# Antibody changes at an aromatic site on a Pseudomonas DUF1566 protein

A tryptophan in a loop marks this site on a DUF1566 domain-containing protein from Pseudomonas. Beside it run strands rich in tyrosine, bordered by loops carrying charged residues. The binder is an antibody Fv with a heavy chain (HC) and a light chain (LC). Every structure and outcome here is computed, and none is measured.

Target sequence, possibly one domain of the protein: MSIITTINAAQVPALRSPLGGGFFMGLFGLQGKTFALVRAPKAQGFHAETRWGEAGIVIPGAASCVDGLANTRAMAEAGSALGAWALSLSIDGTEDWYLGSRDEIELVYRACKPTGAENWCSFRDGDNPSSLPPGYLYTPSEPAQSPDAAFQEGSEEALEACSYWSSTQHGPLNAWFQYFDVGGQYYARKDYARPAFAVRRIEVTP

Starting binder: VH: QVQLQQPGAELVKPGASVKLSCKASGYSRFFPMPHWVKQRPGHGLEWIGEIDPRDGYSNYNEKIQKKATLTADKSSSTAFMQLSSLTSEDSAVYYCARAMGAYQLDVWGAGTTVTVSS VL: DILLTQSPAILSVSPGERVSFSCRASQSFGLEDHWYQQRTNGSPRLLIKYMTTSFSGIPSRFSGSGSGTDFTLSINSVESEDIANYYCQQDNWDELTFGSGTKLEIK

A model of the two together, with the target as the first chain:
Amino acid sequence: MSIITTINAAQVPALRSPLGGGFFMGLFGLQGKTFALVRAPKAQGFHAETRWGEAGIVIPGAASCVDGLANTRAMAEAGSALGAWALSLSIDGTEDWYLGSRDEIELVYRACKPTGAENWCSFRDGDNPSSLPPGYLYTPSEPAQSPDAAFQEGSEEALEACSYWSSTQHGPLNAWFQYFDVGGQYYARKDYARPAFAVRRIEVTP
Amino acid sequence: QVQLQQPGAELVKPGASVKLSCKASGYSRFFPMPHWVKQRPGHGLEWIGEIDPRDGYSNYNEKIQKKATLTADKSSSTAFMQLSSLTSEDSAVYYCARAMGAYQLDVWGAGTTVTVSS
Amino acid sequence: DILLTQSPAILSVSPGERVSFSCRASQSFGLEDHWYQQRTNGSPRLLIKYMTTSFSGIPSRFSGSGSGTDFTLSINSVESEDIANYYCQQDNWDELTFGSGTKLEIK
């Protein structure tokens, strides 16, 4: 069984197209490399409301705004059931799933926003610096609801119009999440229950 | 412009409860994420807590005795703070303020003056 | 717990003078420093966010600086409308903490 971990830049598909066991959500940069972000299918890669982890401690290595895999590994090592769940996923033989960082789940929002609701303010008080091309400050109409019916509210692959955890820790008490109806990012107590979904990344070569 | 509307004054007896309101209005396209701040006469600012009207998440200042219960009505863009078991030390101005993202309070109400007297 | 100490409690200056407000935090982990102005009988108003960034519509005479646990708000040339209390604020540990405040008076 071959797991796709690398693709050529010319083979990057259109947004929301099947790729690597899921759907292509956009490009981002990490440590000098370019990655294609892949969101898991809803049936296998979404978790019902659950805690992020224990409140009251700082988890070393779980504060990256871009590296969701490193954050998720740190979460699981520290005993987060949510982190362990993401790392345990096997979807059509693909097993390198994790919880998206702040910057990674922002790509998912822009790619497959489920509703026509107006957007709130920006996600980080600015554009997404990890996105390729760089992200942008939201307006009420941009990003728009996904043009693909399969990702629109009520459809098979649509995100729910709710908040989802990111893997990015804010501090000892809180972790970051994003609203998937209005786009705002906030942080909340780690022991509060929120749903989550898995992503993976595929290196893109020139 | 976004405005946060608060009633100006509340007079209450010791031991009673009061429910303060904070209504967001204007042509802002953002829901407020209300925070509540207490200011006793001649004193500084003391954070009470926050509520997320989208899902009911609340977080309170653990360094002070809990007197407040926060609620919100998303459909009316109104946040509420109920103060219970009031004493004279609860006489203060109570502000609501909006955080846009993290803990940057960029829009403030005019405050409600609560007076606890027998 | 984060303690924010502002000193002095009162600053008295002449119009046109430069003034600086000091805020010291007891810890430095994850500190984000913000500054608010509150005029007599008014609501607080955000001046500076993230240590150095002026909020929209704030006069250019206001500036912020700092590092580690020591933070400063400055007014280059004080005007009569600047008579107010000034508060620093931290948003670390997922709780808001305000400083004790410094009152600006004009001689």

Numbering is sequential along each chain and follows no antibody scheme. Binder residues carry HC or LC, and all others belong to the target. Each variant is built on the running best and compared with it, beginning with the starting binder.

## The heavy-chain loops along the target strands

The predicted grip of the HC Y57->F, N59->M, A102->L variant on the target loosens sharply. In the starting binder, HC Y57 in CDR-H2 lies against A188 and Y192 and hydrogen bonds to the R189 backbone. HC N59 only grazes R189, while HC A102 in CDR-H3 rests on W176 and Y187. The variant has no reliable placement on the target, so its contacts are unknown. Phenylalanine lacks the tyrosine hydroxyl and leucine needs more room than alanine, and either could matter.

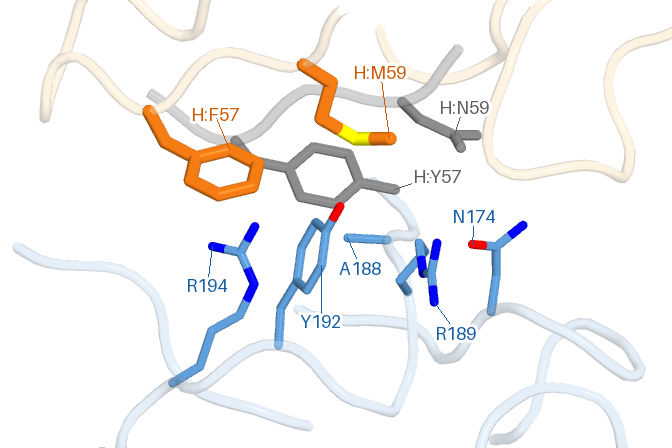
HC Y57->F and N59->M near target A188, R189 and Y192, with old side chains gray, new ones orange and target residues blue. Dashes in these pictures mark polar contacts in a single prediction; the text counts only contacts that most of the models share.

In this binder, HC F30->Q with D55->S greatly reduces predicted binding. HC F30 in CDR-H1 originally leans on W120, and HC D55 in CDR-H2 forms a salt bridge with R194. No dependable complex emerges. The pair removes both an aromatic ring and a negative charge, and their effects cannot be separated.

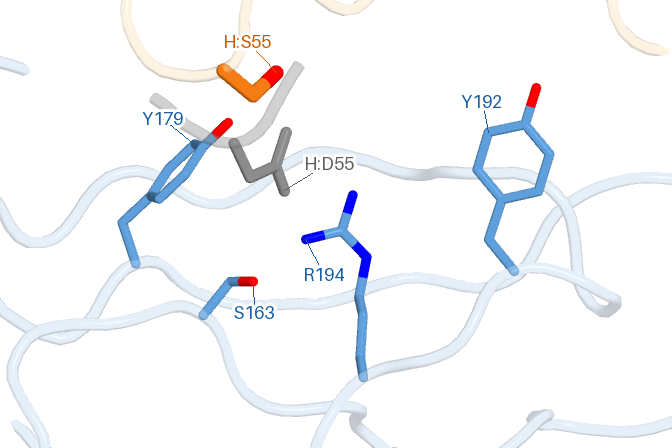
HC D55->S with target Y179, Y192 and R194.

Following HC Y57->H and G101->S, the modelled complex shows impaired binding. The histidine keeps Y192 but loses A188 and the bond to the R189 backbone, perhaps because its shorter ring cannot span the same distance. In CDR-H3, HC G101 brushes Q185 and Y186, and the serine makes similarly faint contacts with R102, D125, W176 and Y186. The binder shifts, bringing HC Y103 onto H170 and LC W93 onto V58, without apparent compensation.

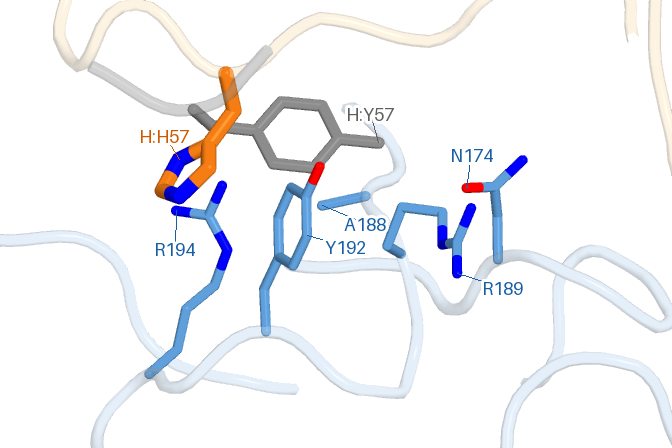
HC Y57->H with target A188, R189 and Y192.

The grip of the HC R29->F, F30->L, Y57->W variant is predicted to loosen substantially. The original residues meet P140, W120 and the A188/Y192 patch, respectively, and the variant's position is too uncertain to show what replaces those contacts. Tryptophan remains aromatic, but its larger ring presents a hydrogen-bond donor in a different place. That may contribute, as may the CDR-H1 changes.

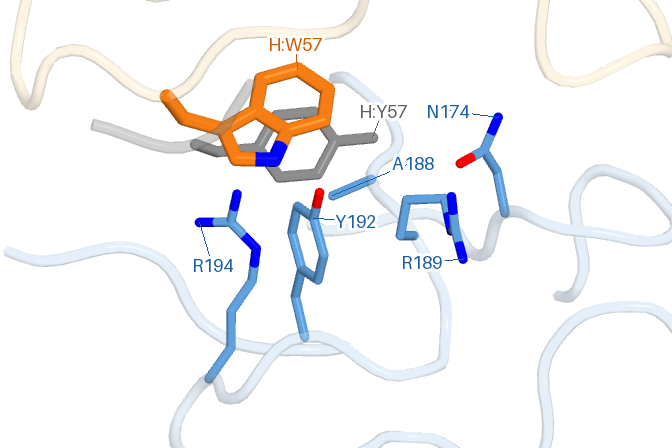
HC Y57->W with target A188, R189 and Y192.

In this binder, HC R54->A, Y57->F and M100->P together strongly reduce computed binding. HC R54 in CDR-H2 normally lies along W120 and Y179 and pairs with D181, while HC M100 in CDR-H3 touches C121. The variant does not settle convincingly on the target. It gives up the arginine's charge and the tyrosine's hydroxyl while constraining the CDR-H3 backbone, so several causes are plausible.

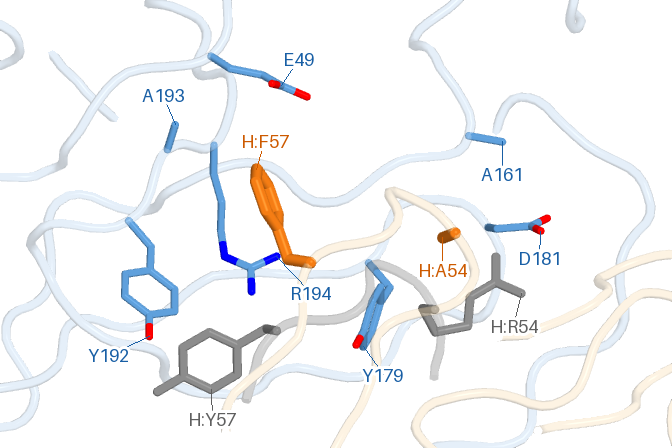
HC Y57->F and R54->A with target Y179, D181, Y192 and R194.

Following HC F31->I, HC Y57->D and LC D94->T, the complex shows severely impaired binding in the prediction. HC F31 has no lasting target contact to lose, whereas LC D94 in CDR-L3 sits against L173. Aspartate at HC 57 offers little of the flat surface that tyrosine lays on A188 and Y192. This is a possible cause, but no trustworthy pose is available to check it. The starting binder remains the running best.

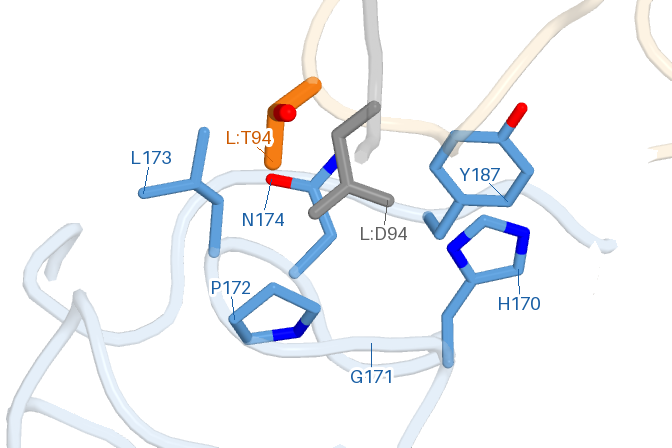
LC D94->T beside target H170, P172, L173 and N174, with the variant laid onto the earlier design's pose.

The predicted grip of the HC S58->T, A102->P variant tightens. Neither serine nor threonine at HC 58 in CDR-H2 holds a steady target contact. HC P102 keeps the alanine's contacts with W176 and Y187 and adds Y186. Proline's compact ring often fits well against aromatic faces and may also steady the loop, although an indirect contribution from the threonine is possible. Both changes enter the running best.

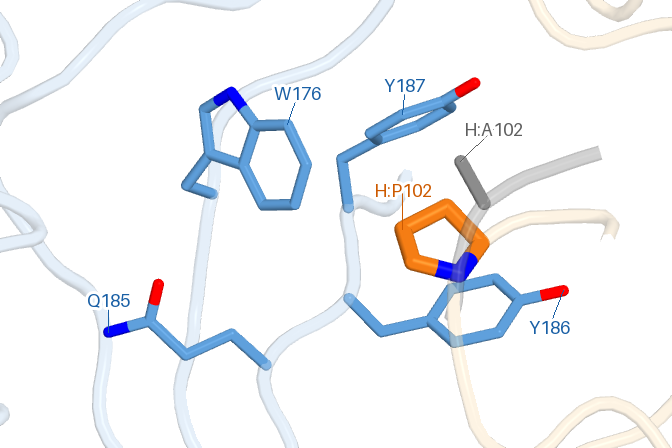
HC A102->P among target W176, Y186 and Y187.

In this binder, HC G56->V with Y57->Q reduces predicted binding. HC G56 skims Y192, and valine makes no persistent contact. HC Y57, which now also lies along R189, gives way to a glutamine that still touches Y192 but hydrogen bonds to R194 and the A193 backbone. The contacts with A188 and R189 disappear, as does the backbone bond to Y192. HC D55 also loses its hold on Y192, while LC D94 gains a bond to the L173 backbone. The new polar contacts seem a poor exchange for the ring, though replacing glycine may itself distort CDR-H2.

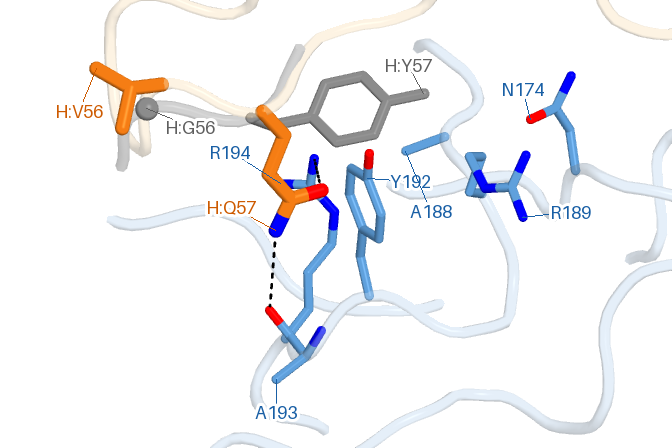
HC Y57->Q and G56->V with target R189, Y192, A193 and R194.

## The tryptophan loop and its neighbours

Following HC S28->R, R29->Y and P32->T in CDR-H1, the modelled complex shows improved binding. HC S28 gives up a faint contact with E118, and HC R29 a salt bridge it makes with E153 in the running best. Neither replacement engages the target steadily, and HC T32 only just reaches W120. Elsewhere, framework HC E62 pairs with R189, and LC D94 bonds to H170 and meets G171. HC D55 and Y57 lose their backbone bonds to Y192, and HC M100 leaves C121. The local contacts do not explain the gain, which may come from a reshaped loop. All three changes are carried forward.

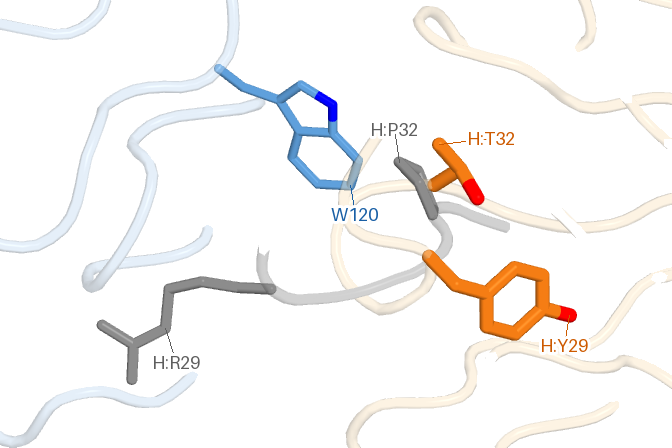
HC R29->Y and P32->T near target W120, with the old binder laid onto the new pose.

The grip of the HC P53->L, R54->E variant is expected to loosen sharply. HC 53 has no regular contact in either form. Glutamate at HC 54 loses the D181 salt bridge and the packing against W120 and Y179, merely brushing A161, C162 and Y179. Repulsion from D181 is a likely factor. HC D52 gains a salt bridge with R194, but HC Y57 and E62 lose their bonds to R189, and HC D55 its bond to Y192.

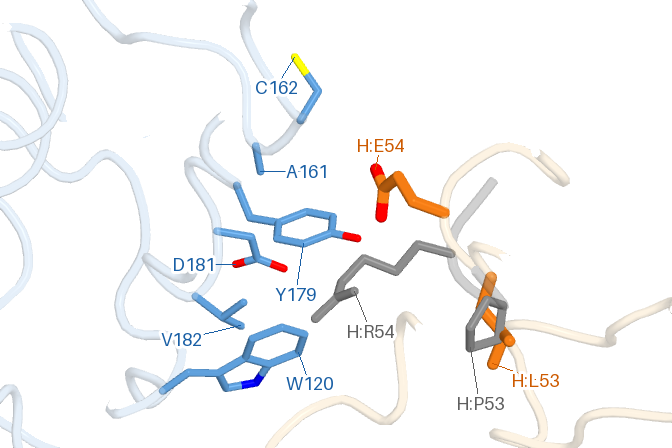
HC R54->E and P53->L with target W120, Y179 and D181.

In this binder, HC T32->Y with P102->M greatly reduces predicted binding. The threonine sits at the edge of W120, and the proline nestles among W176, Y186 and Y187. Both replacements are larger and could crowd these rings, but the variant's placement is too doubtful to confirm that.

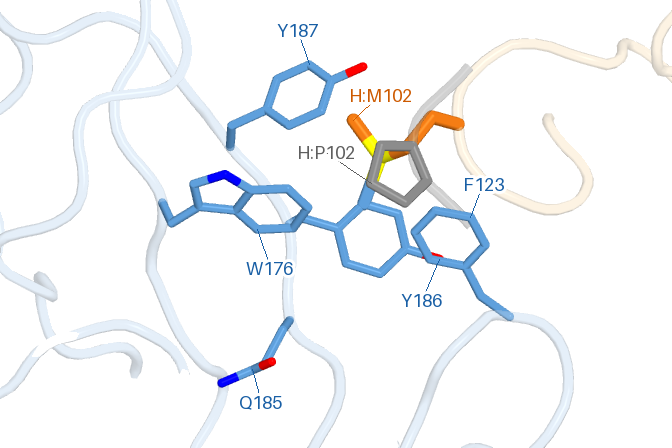
HC P102->M with target W176, Y186 and Y187.

## CDR-H2 at the Y192 and R194 loop

Following HC D55->K, the computed complex shows severely impaired binding. The aspartate touches and hydrogen bonds to Y192 while pairing with R194. Lysine instead pairs with E49, and the binder shifts. HC Y27 reaches W120, HC H35 bonds to Y186 and HC D52 takes up R194. However, HC Y57 loses A188 and its R189 backbone bond, and the HC A99 backbone releases Y186. A long, positive side chain appears ill suited to this spot beside an arginine.

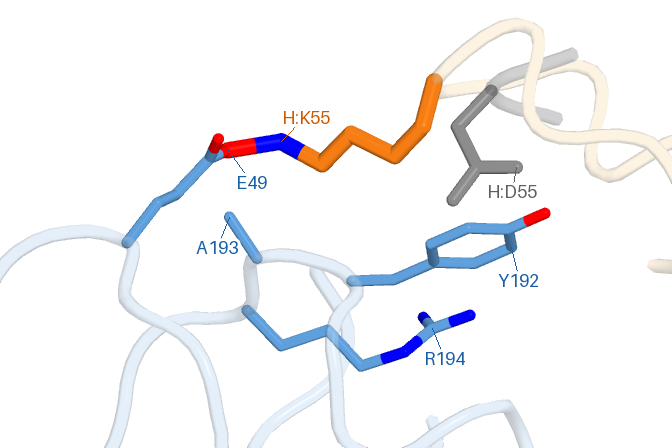
HC D55->K with target E49, Y192 and R194.

The predicted grip of the HC D55->M variant also loosens sharply. Methionine rests against E49 and keeps none of the aspartate's contacts. HC Y57 and A99 suffer the same losses as with lysine, despite new contacts from HC M100 to C121 and from the LC W93 backbone to N174. Since methionine is neutral, charge repulsion alone cannot explain both results. The short carboxylate probably helps position the whole loop.

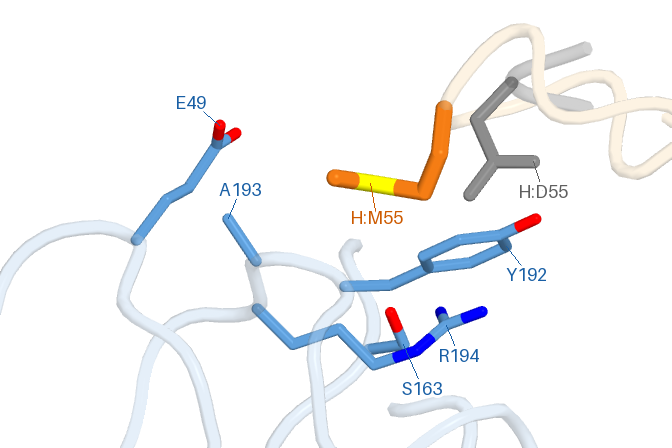
HC D55->M with target E49, Y192 and R194.

## The light chain at H170 and Y187

In this binder, LC D91->N boosts predicted binding. This CDR-L3 residue hydrogen bonds to Y187 both before and after, but LC E32 in CDR-L1 gains bonds to H170 and Y187. Asparagine preserves the size of aspartate while removing its charge, which may let the glutamate approach the same tyrosine. The change joins the running best.

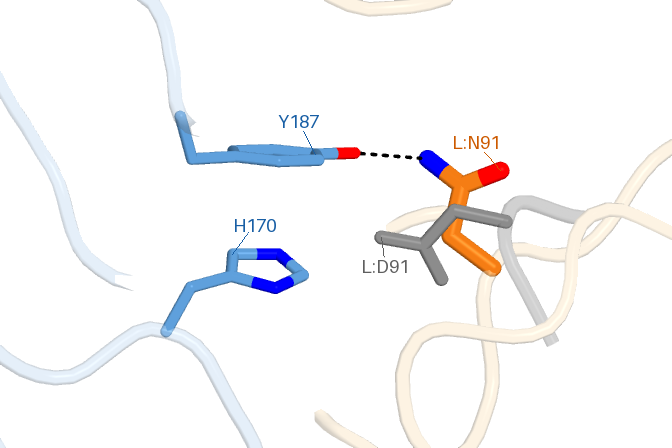
LC D91->N with target H170 and Y187.

## The heavy chain around W120 and D181

Following HC F31->S, A99->I and M100->R, the modelled complex shows impaired binding. HC S31 reaches W120, which the phenylalanine does not steadily touch, and HC I99 presses on Y186 where alanine only grazes it. HC R100 retains the methionine's contact with W120 and makes backbone hydrogen bonds with W120 and Y186. LC E32 loses its bond to Y187. That may matter, but the contacts leave the decline largely unexplained.

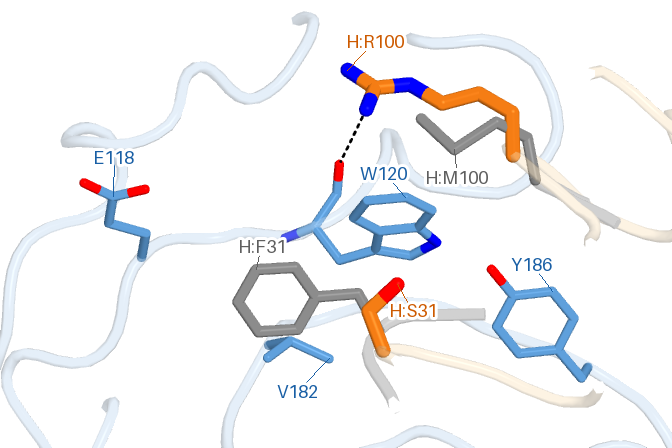
HC M100->R and F31->S with target W120 and Y186.

The predicted grip of the HC R54->E variant loosens. Glutamate abandons Y179 and D181, settling against C162 and S163 and hydrogen bonding to the latter. The binder shifts, so HC D52 pairs with R194 and LC W93 meets H170 and G171. Meanwhile, HC N59 and E62 lose R189, and LC E32 loses its bond to H170. Made alone, this change supports a preference for positive charge opposite D181.

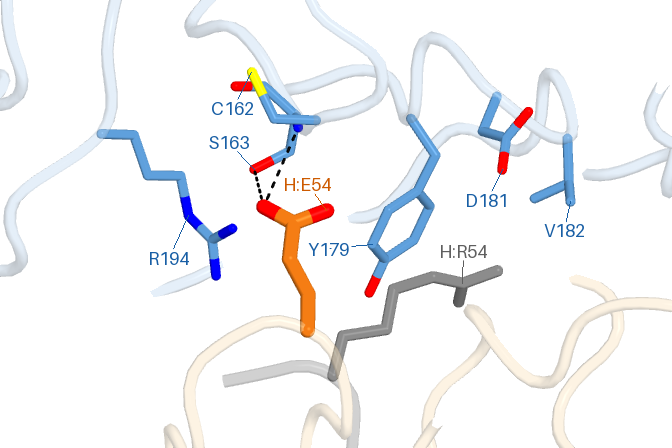
HC R54->E with target C162, S163, Y179 and D181.

## What the target favors

The best design overall carries HC S28->R, R29->Y, P32->T, S58->T and A102->P, plus LC D91->N. It is predicted to bind far better than the start, with a confidently modelled interface.

Final binder: VH: QVQLQQPGAELVKPGASVKLSCKASGYRYFFTMPHWVKQRPGHGLEWIGEIDPRDGYTNYNEKIQKKATLTADKSSSTAFMQLSSLTSEDSAVYYCARAMGPYQLDVWGAGTTVTVSS VL: DILLTQSPAILSVSPGERVSFSCRASQSFGLEDHWYQQRTNGSPRLLIKYMTTSFSGIPSRFSGSGSGTDFTLSINSVESEDIANYYCQQNNWDELTFGSGTKLEIK

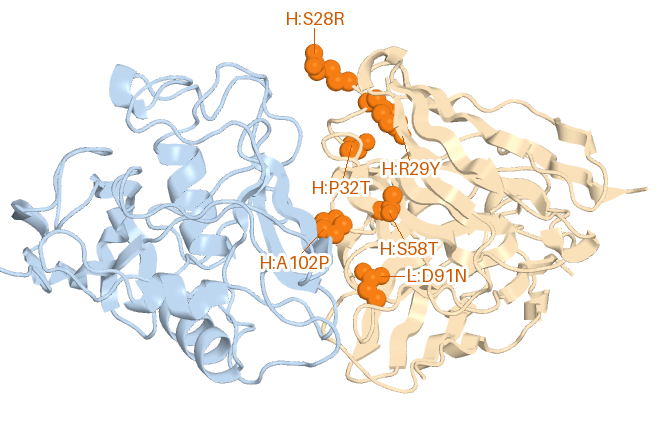
The whole final complex, with the target pale blue, the binder pale orange and side chains that differ from the start as orange spheres.

The predictions favor a precisely matched CDR-H2. HC 54 suits an arginine opposite D181, and HC 55 an aspartate beside Y192 and R194, with HC D52 bonding to Y179. HC 57 appears to suit tyrosine, which covers A188 and Y192 while bonding to the R189 backbone. Every replacement there scores worse, though always alongside other changes.

Among W176, Y186 and Y187, the predictions lean toward a compact proline at HC 102, with HC Y103 also against Y187. HC T32 and M100 cover W120 in the final complex, and HC E62 pairs with R189. On the light chain, a neutral amide at LC 91 is favored, accompanied by LC E32 bonding to H170 and Y187. LC W93 and D94 hold the loop from H170 to N174, and LC K49 pairs with D125.

The predictions argue against glutamate at HC 54 and lysine or methionine at HC 55. Less conclusively, they discourage replacing HC Y57 or putting a long side chain at HC 102. New contacts tend not to pay when they displace those with R189, Y192 or Y187.